The target is thioredoxin from Lachnospiraceae.

Target sequence: MAILHISENEFEKQVLESEKPVLLDFFATWCGPCQMLAKELEALDKEQEAFRIVKVDIDENPGLTRQWEISTVPTVFMIKDGQVKDKAVGFLPKQLLKQKMENLA

Starting binder sequence: DYYYMFKIIEEMIKLFDEKEKEDFYKAAEEQKKVLEYLIKENAGDEEKIEEYIEYFMDFLYFNAAYILRKKANR

The predicted pose of the binder on its target:
């Protein structure tokens, strides 16, 4: 499945109720490091199907941005069974992201 | 030139409150560790290392600007 860009209306179903673990990326279009992370996420999505990759634009989703207390972009959450298991701030290469998702046990 | 970019970022930080400084420096330290990893993994590839350093500088700049934007909206 391609990477999902979602809004508040889709968040519960696509992230919190997901059967697969979710790699959730809060990003901004004006943010260079966010664009670099996007390339890593695209490569990661092509390499595996064990977890979903979901993206939220912070400017299009101010409610979610406030609720999730986003102070830095990009910010990535690793979610399993509707629970945040890990958080990473800034760019991470796909290998580190994959390791984090594999270690969520 | 990274010197001038650092000076610009320093001027933005002067406008932060203490909580904003703490959050910014914590995020910067986390990203610095990622940069150190990337430099080690790409030893000998100077062009790639320069690209990652540039992204680290952009990370600092864009997030300092984001803090200031949020302050202006309050």
């Amino acid at each position: 499945m391609a990477i999902l860009h979602i809004s508040e209306n889709e968040f519960e179903k696509q992230v919190l109720e997901s059967e697969k673990p979710v790699l959730l990326d809060f990003f901004a279009t004006w943010c260079g490091p966010c664009q670099m992370l996007a390339k890593e996420l695209e490569a990661l999505d092509k390499e595996q199907e064990a977890f979903r990759i979901v993206k939220v634009d912070i400017d299009e989703n101010p409610g979610l941005t406030r609720q999730w207390e986003i102070s830095t972009v990009p910010t990535v959450f690793m979610i399993k069974d509707g629970q945040v298991k890990d958080k990473a701030v800034g760019f991470l290469p796909k290998q580190l992201l994959k390791q984090k998702m594999e270690n969520l046990a | 030139d990274y010197y001038y970019m650092f000076k610009i970022i320093e001027e933005m930080i002067k406008l932060f409150d203490e909580k904003e400084k703490e959050d910014f420096y914590k995020a910067a330290e986390e990203q610095k560790k990622v940069l150190e990893y990337l430099i080690k993994e790409n030893a000998g590839d100077e062009e790639k290392i320069e690209e990652y350093i540039e992204y680290f500088m952009d990370f600092l700049y864009f997030n300092a600007a984001y803090i200031l934007r949020k302050k202006a909206n309050r």

Nothing here is measured in a lab: the structures and the effect of each change are all computed predictions.

## Round 1: Y55 and D58

Y55→F/D58→S, on the binder's third helix, is predicted to be harmless but no improvement, so the starting design remains the template. F55 keeps the tyrosine's contact with target M36 and adds target F91, while S58 lies against target P33 as the aspartate does. Neither the tyrosine hydroxyl nor the negative charge seems essential.

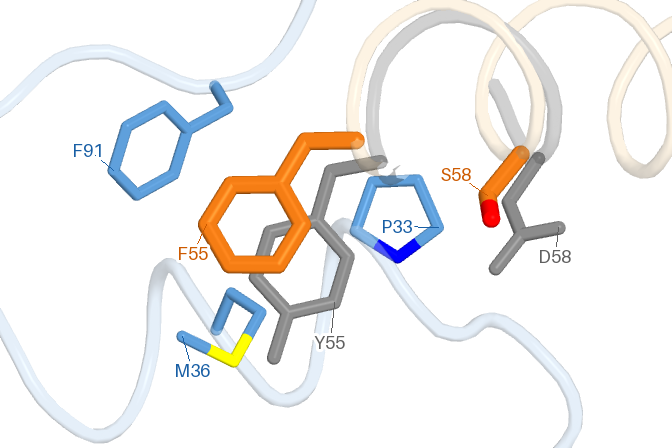
Y55→F/D58→S near target P33, M36 and F91, with old side chains gray, new ones orange and target residues blue. Here and below, any dashes link polar atoms that lie close in one sampled model; the description keeps to bonds found in a majority of the models.

## Round 2: A27 and Y66

A27→I/Y66→I is predicted to be very harmful. On helix 2, position 27 trades target T72 for V89. On helix 3, Y66 spans target W30, I58 and S71, whereas I66 reaches only W30, and binder N63 also stops packing against target V73. Isoleucine probably covers this patch less well than a ring, though either substitution could be responsible.

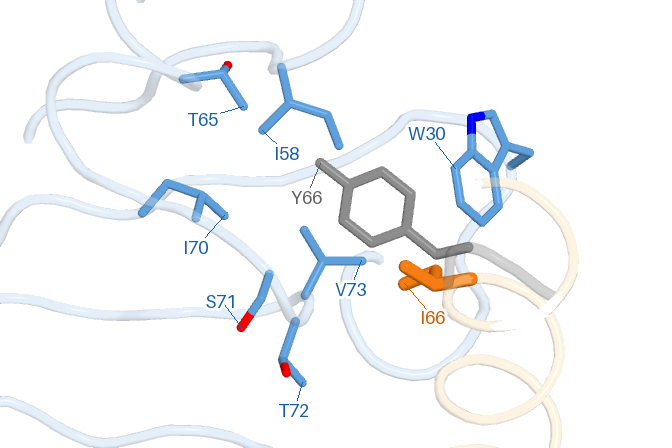
Y66→I among target W30, I58 and S71.

## Round 3: Y55 and F59

Enlarging two helix 3 rings with Y55→W/F59→Y is predicted to be strongly harmful. In the template, Y55 touches target M36, and F59 sits among target P33, T72, V89 and G90. The variant cannot be placed reliably, so crowding or a poorly accommodated hydroxyl is only a possible cause.

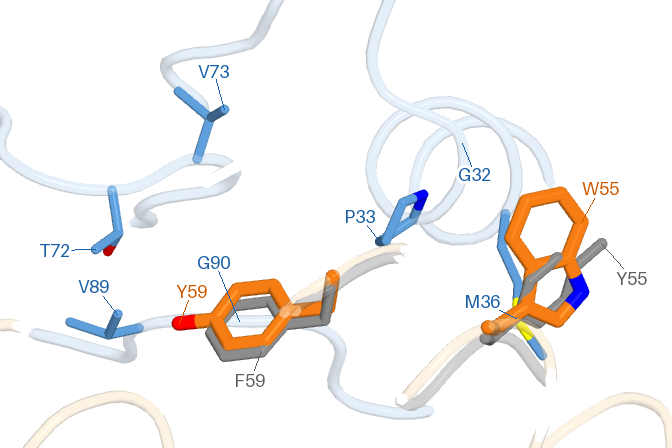
Y55→W/F59→Y with target P33, M36, T72 and V89.

## Round 4: A27 and R69

The pair A27→L/R69→H is predicted to be very harmful, and its binding arrangement is uncertain. Leucine adds bulk where A27 meets target T72. Histidine, shorter and mostly neutral, is unlikely to replace R69 on helix 3, which rests on target W30 and forms a salt bridge with target D59.

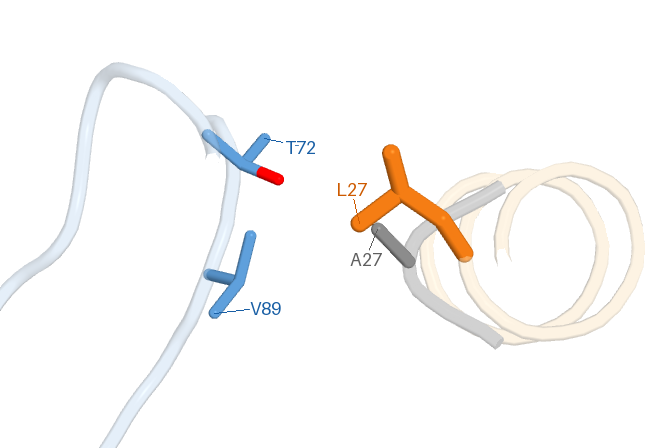
A27→L beside target T72 and V89.

## Round 5: Y55 and N63

Y55→E/N63→S is predicted to be highly harmful. E55 still touches target M36, but brings charge to a nonpolar neighbour. On helix 3, N63 packs against target T72 and V73 and hydrogen bonds to the V73 backbone; the shorter serine bonds to T72 instead. Binder Y66 gains target I70 and T72, and binder K70 bonds to the target I70 backbone, yet these additions apparently fail to compensate.

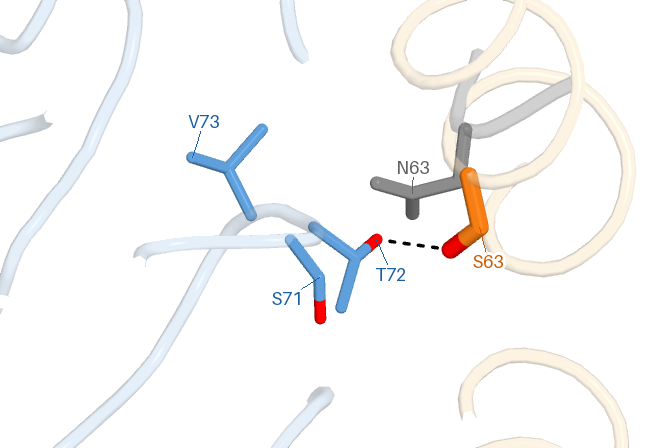
N63→S alongside target S71, T72 and V73.

## Round 6: A27 and V34

On helix 2, A27→V/V34→Y is predicted to be very harmful. The template's compact A27 and V34 meet target T72 and L92, respectively. Larger side chains may hold the helix away from the target, but there is no dependable model of the variant complex to confirm this.

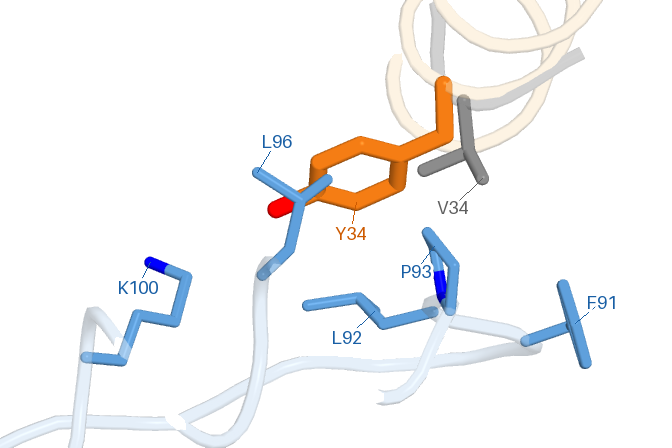
V34→Y near target F91, L92, P93 and L96.

## Round 7: Y55 and F62

Y55→G/F62→Q, both on helix 3, is predicted to be helpful and becomes the template. G55 only grazes target P33 and M36, and Q62 keeps target W30 while giving up the phenylalanine's contacts with C31 and P33. Hydrogen bonds to the target backbone appear, from binder Q31 to V89 and from binder D58 to G32.

Less bulk may let the helices settle into better bonding positions, although the two effects cannot be separated. The salt bridge from binder R69 to target D59 disappears, suggesting that it is dispensable.

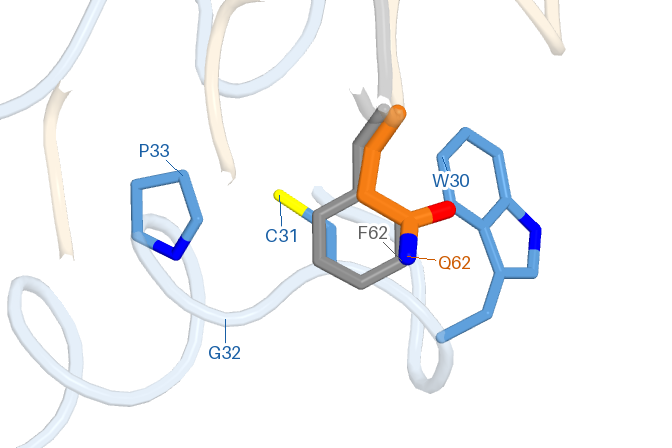
F62→Q beside target W30, C31, G32 and P33.

## Round 8: Q62 and Y66

Against the new template, Q62→Y/Y66→M is predicted to be very harmful. Y62 regains target C31 and P33. M66 leaves target W30, keeps I58 and S71, and adds T72 and V73. Meanwhile, binder Q31, D58 and N63 lose their bonds to the backbones of target V89, G32 and V73, respectively. The extra packing seems a poor exchange for those hydrogen bonds.

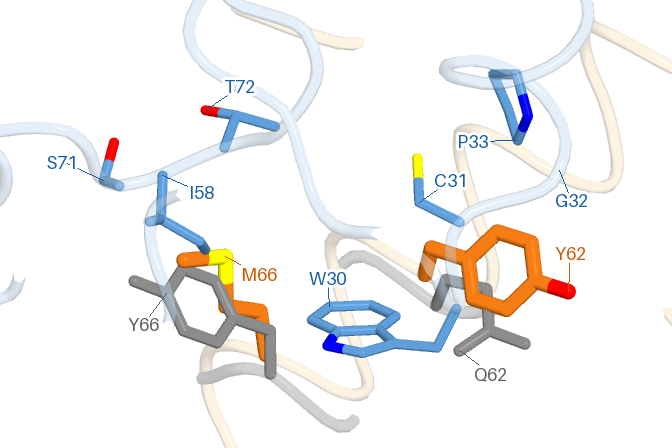
Q62→Y/Y66→M with target W30, P33, I58 and S71.

## Round 9: Y37 and F59

Y37→F/F59→Y is predicted to be severely harmful. On helix 2, either ring at 37 contacts target L96. Y59 keeps target P33 and G90, shifts its packing from T72 and V89 to V73 and P74, and hydrogen bonds to T72. Binder Q31 loses its bond to target V89. The added hydroxyl is the likelier culprit, perhaps because satisfying it displaces the ring.

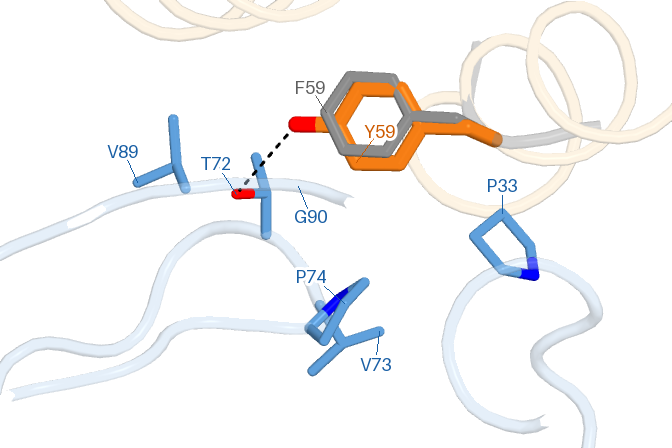
F59→Y among target P33, T72, V73 and P74.

## Round 10: V34 and F59

Together, V34→S/F59→Y are predicted to be very harmful, leaving no trustworthy placement. Serine offers target L92 less nonpolar surface than valine does. Tyrosine at 59 has now fared badly with three different partners, which suggests that the site around target P33 and V89 prefers a plain phenyl ring.

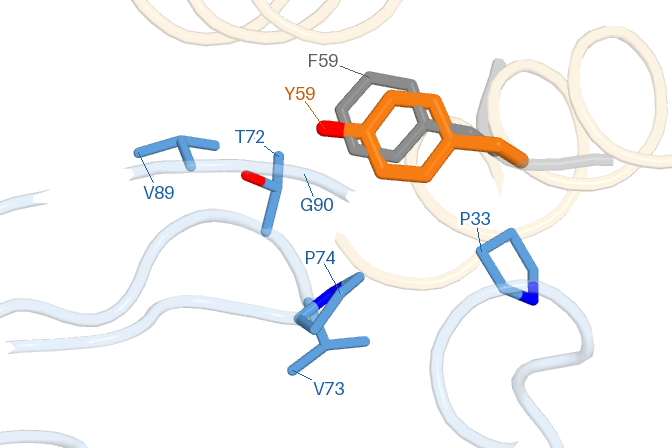
F59→Y with target P33, V89 and G90.

## Round 11: F59 and Q62

F59→R/Q62→D is predicted to be strongly harmful. Charges replace both the ring between target P33 and V89 and the neutral amide against target W30. The new contacts are unresolved, but stripping water from charged groups at these largely nonpolar surfaces is probably costly.

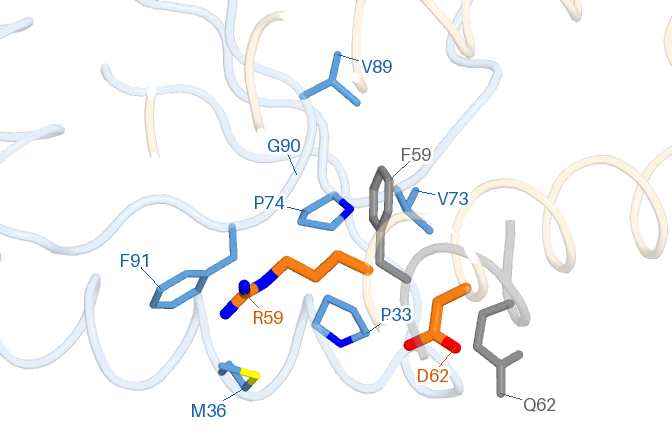
F59→R/Q62→D near target P33, M36, V73 and F91.

## Round 12: F59 and I67

The helix 3 pair F59→E/I67→M is predicted to be very harmful, with no reliable bound position. I67 has no steady target contact in the template, so suspicion falls on losing the F59 packing. A negative charge appears to suit that site no better than a positive one.

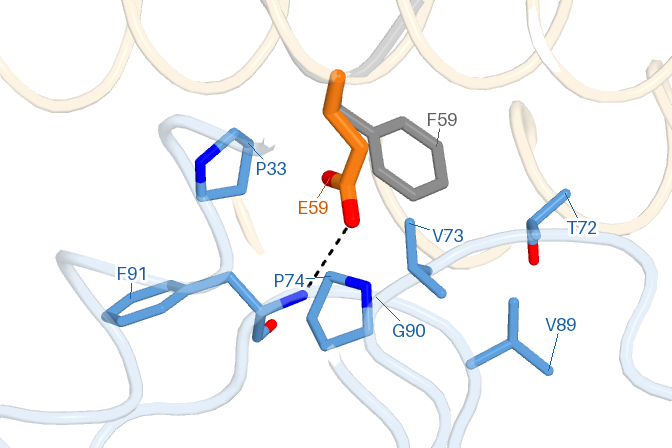
F59→E among target P33, T72, V89 and G90.

## Round 13: Q31 and F59

Shortening two side chains with Q31→S/F59→G is predicted to be highly harmful. On helix 2, Q31 lies against target G90 and F91 and bonds to the V89 and F91 backbones. Serine is probably too short to do the same, and glycine removes the F59 ring entirely. The variant's own contacts remain uncertain.

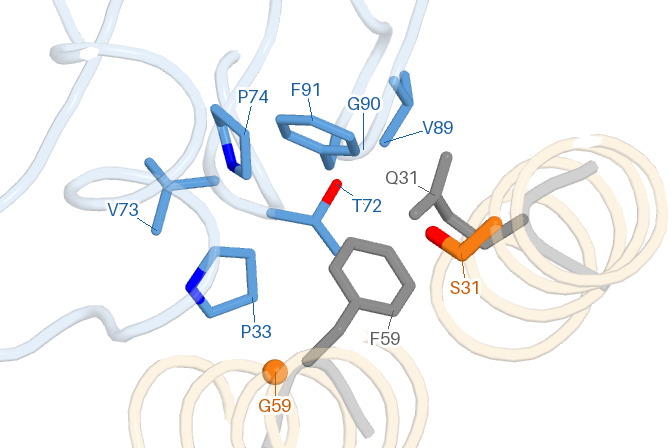
Q31→S/F59→G with target P33, V89, G90 and F91.

## Round 14: E30 and N63

E30→H/N63→E is predicted to be very harmful and yields no convincing complex. E30, on helix 2, merely brushes target V89, whereas N63 bonds to the target V73 backbone. Glutamate is longer than asparagine and lacks its hydrogen bond donor, making position 63 the more plausible cause.

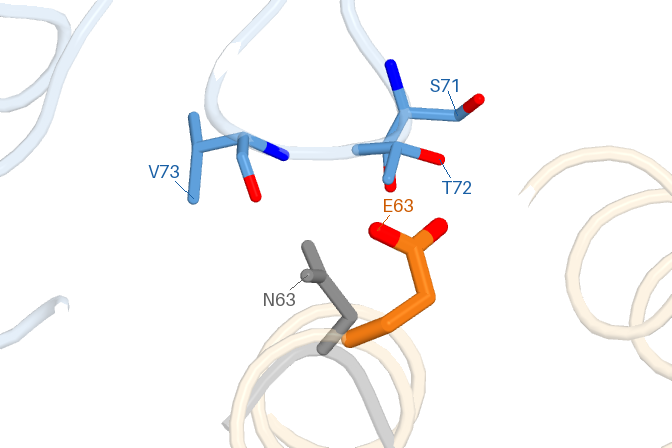
N63→E, laid onto the template's pose, beside target S71, T72 and V73.

## Round 15: D23 and Y52

D23→G/Y52→N is predicted to be harmful, though less so than the preceding substitutions. Neither residue at 23, on helix 2, holds a steady target contact. On helix 3, Y52 covers target M36 and F91, and asparagine loses both. That lost nonpolar packing may explain the decline, although glycine could also loosen helix 2.

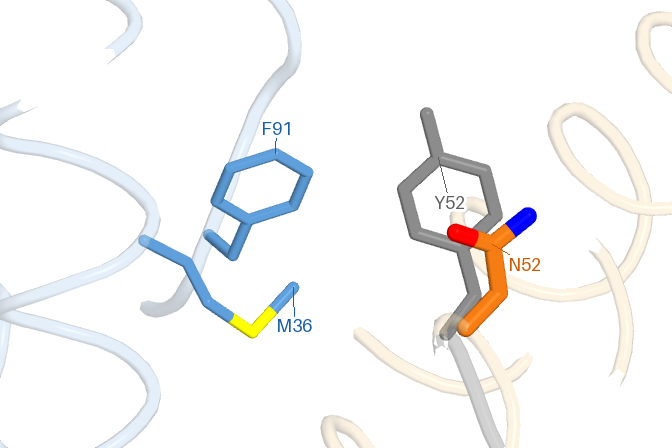
Y52→N near target M36 and F91.

## Round 16: Q31 and N63

Replacing two amides through Q31→D/N63→F is predicted to be severely harmful. In the template they bond to the target backbone, Q31 at V89 and F91 and N63 at V73. The variant's placement is unclear, but neither new side chain can donate a hydrogen bond, so both anchors are probably lost.

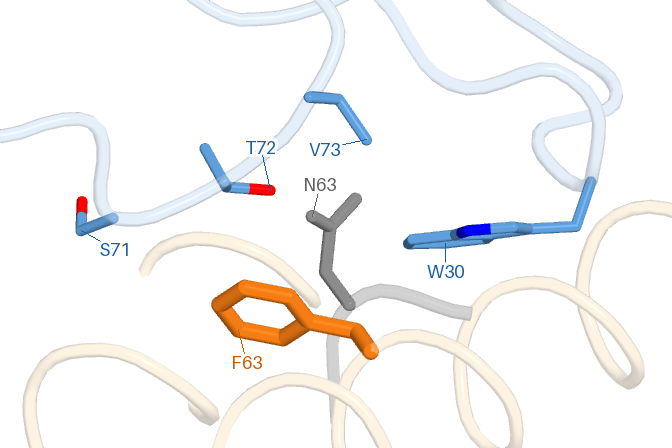
N63→F with target W30, S71, T72 and V73.

## Round 17: E30 and Y66

E30→K/Y66→M is predicted to be very harmful, with no dependable docking arrangement. It reverses a charge near target V89 and removes the ring that spans target W30, I58 and S71. Read alongside rounds 2 and 8, it suggests that hydrophobicity alone is not enough at 66.

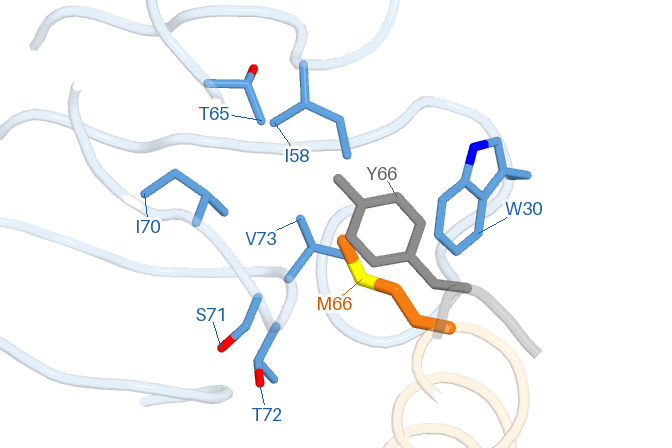
Y66→M among target W30, I58 and S71.

## Round 18: D23 and Y66

D23→N/Y66→W is predicted to be helpful, and both substitutions join the template. W66 keeps the tyrosine's contacts with target W30, I58 and S71 and extends to I70, T72 and V73. N23 gains only a glancing touch on target S71. The broader aromatic surface is the likelier source of the gain, though it is not tested alone.

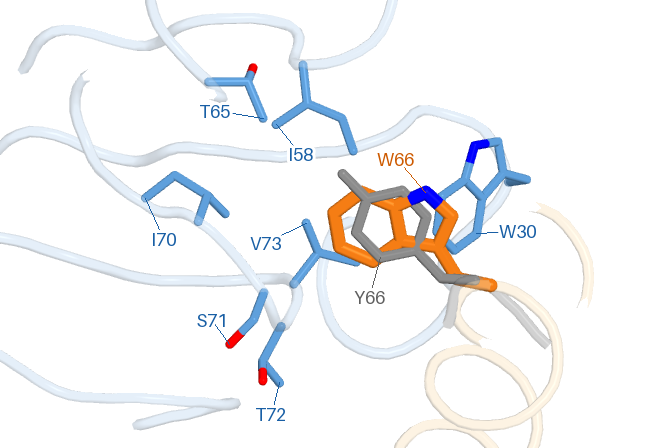
Y66→W with target W30, I58, I70, S71, T72 and V73.

## Round 19: E54 and A65

On helix 3, E54→K/A65→G is predicted to be helpful and is carried forward. Neither position steadily contacts the target before or after. Binder Q62 takes over the bond to the target G32 backbone from binder D58, which also leaves target P33. The contacts do not explain why this is better.

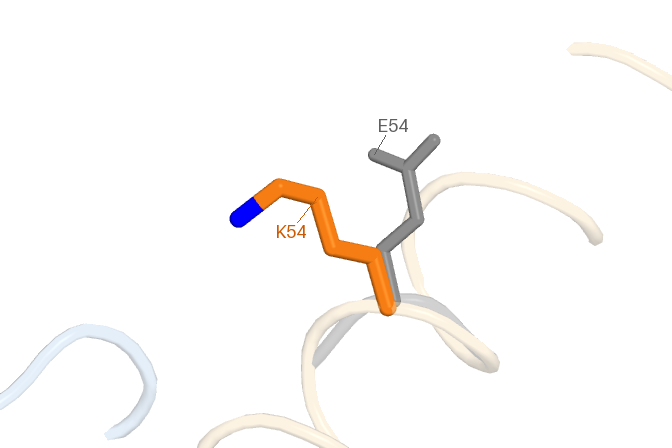
E54→K, with no target residue close enough to draw.

## The resulting design

The best design comes from round 19 and carries D23→N/E54→K/Y55→G/F62→Q/A65→G/Y66→W. It is predicted to be far better than the start, with a confidently modelled interface.

Final binder sequence: DYYYMFKIIEEMIKLFDEKEKENFYKAAEEQKKVLEYLIKENAGDEEKIEEYIKGFMDFLYQNAGWILRKKANR

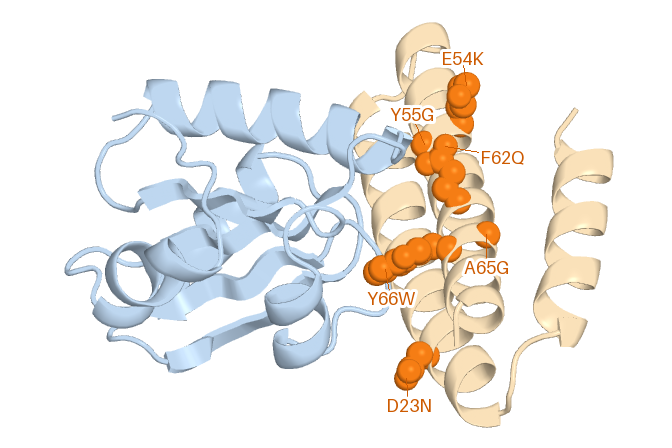
The whole final complex, with the target pale blue, the binder pale orange and side chains that differ from the start as orange spheres.

## What this target wants

The predictions favor two aromatic anchors on binder helix 3: phenylalanine at 59, against target P33, T72, V73, V89 and G90, and tryptophan at 66, across target W30, I58 and I70 to T72. They also favor neutral amides that reach the target backbone, with binder Q31 bonding to V89 and F91, Q62 to G32, and N63 to V73.

Around this core, the favored design keeps nonpolar packing: binder V34, Y37 and L38 cover target F91 to P93 and L96, while binder Y52 covers target M36 and F91. Position 55 can do without a side chain, at least alongside Q62.

Because substitutions come in pairs, individual preferences are inferred. The predictions argue most consistently against a hydroxyl, a charge or a gap at 59, a nonaromatic residue at 66, and replacing the amides at 31 and 63. More tentatively, they favor keeping A27 small, V34 compact and nonpolar, and a ring at 52.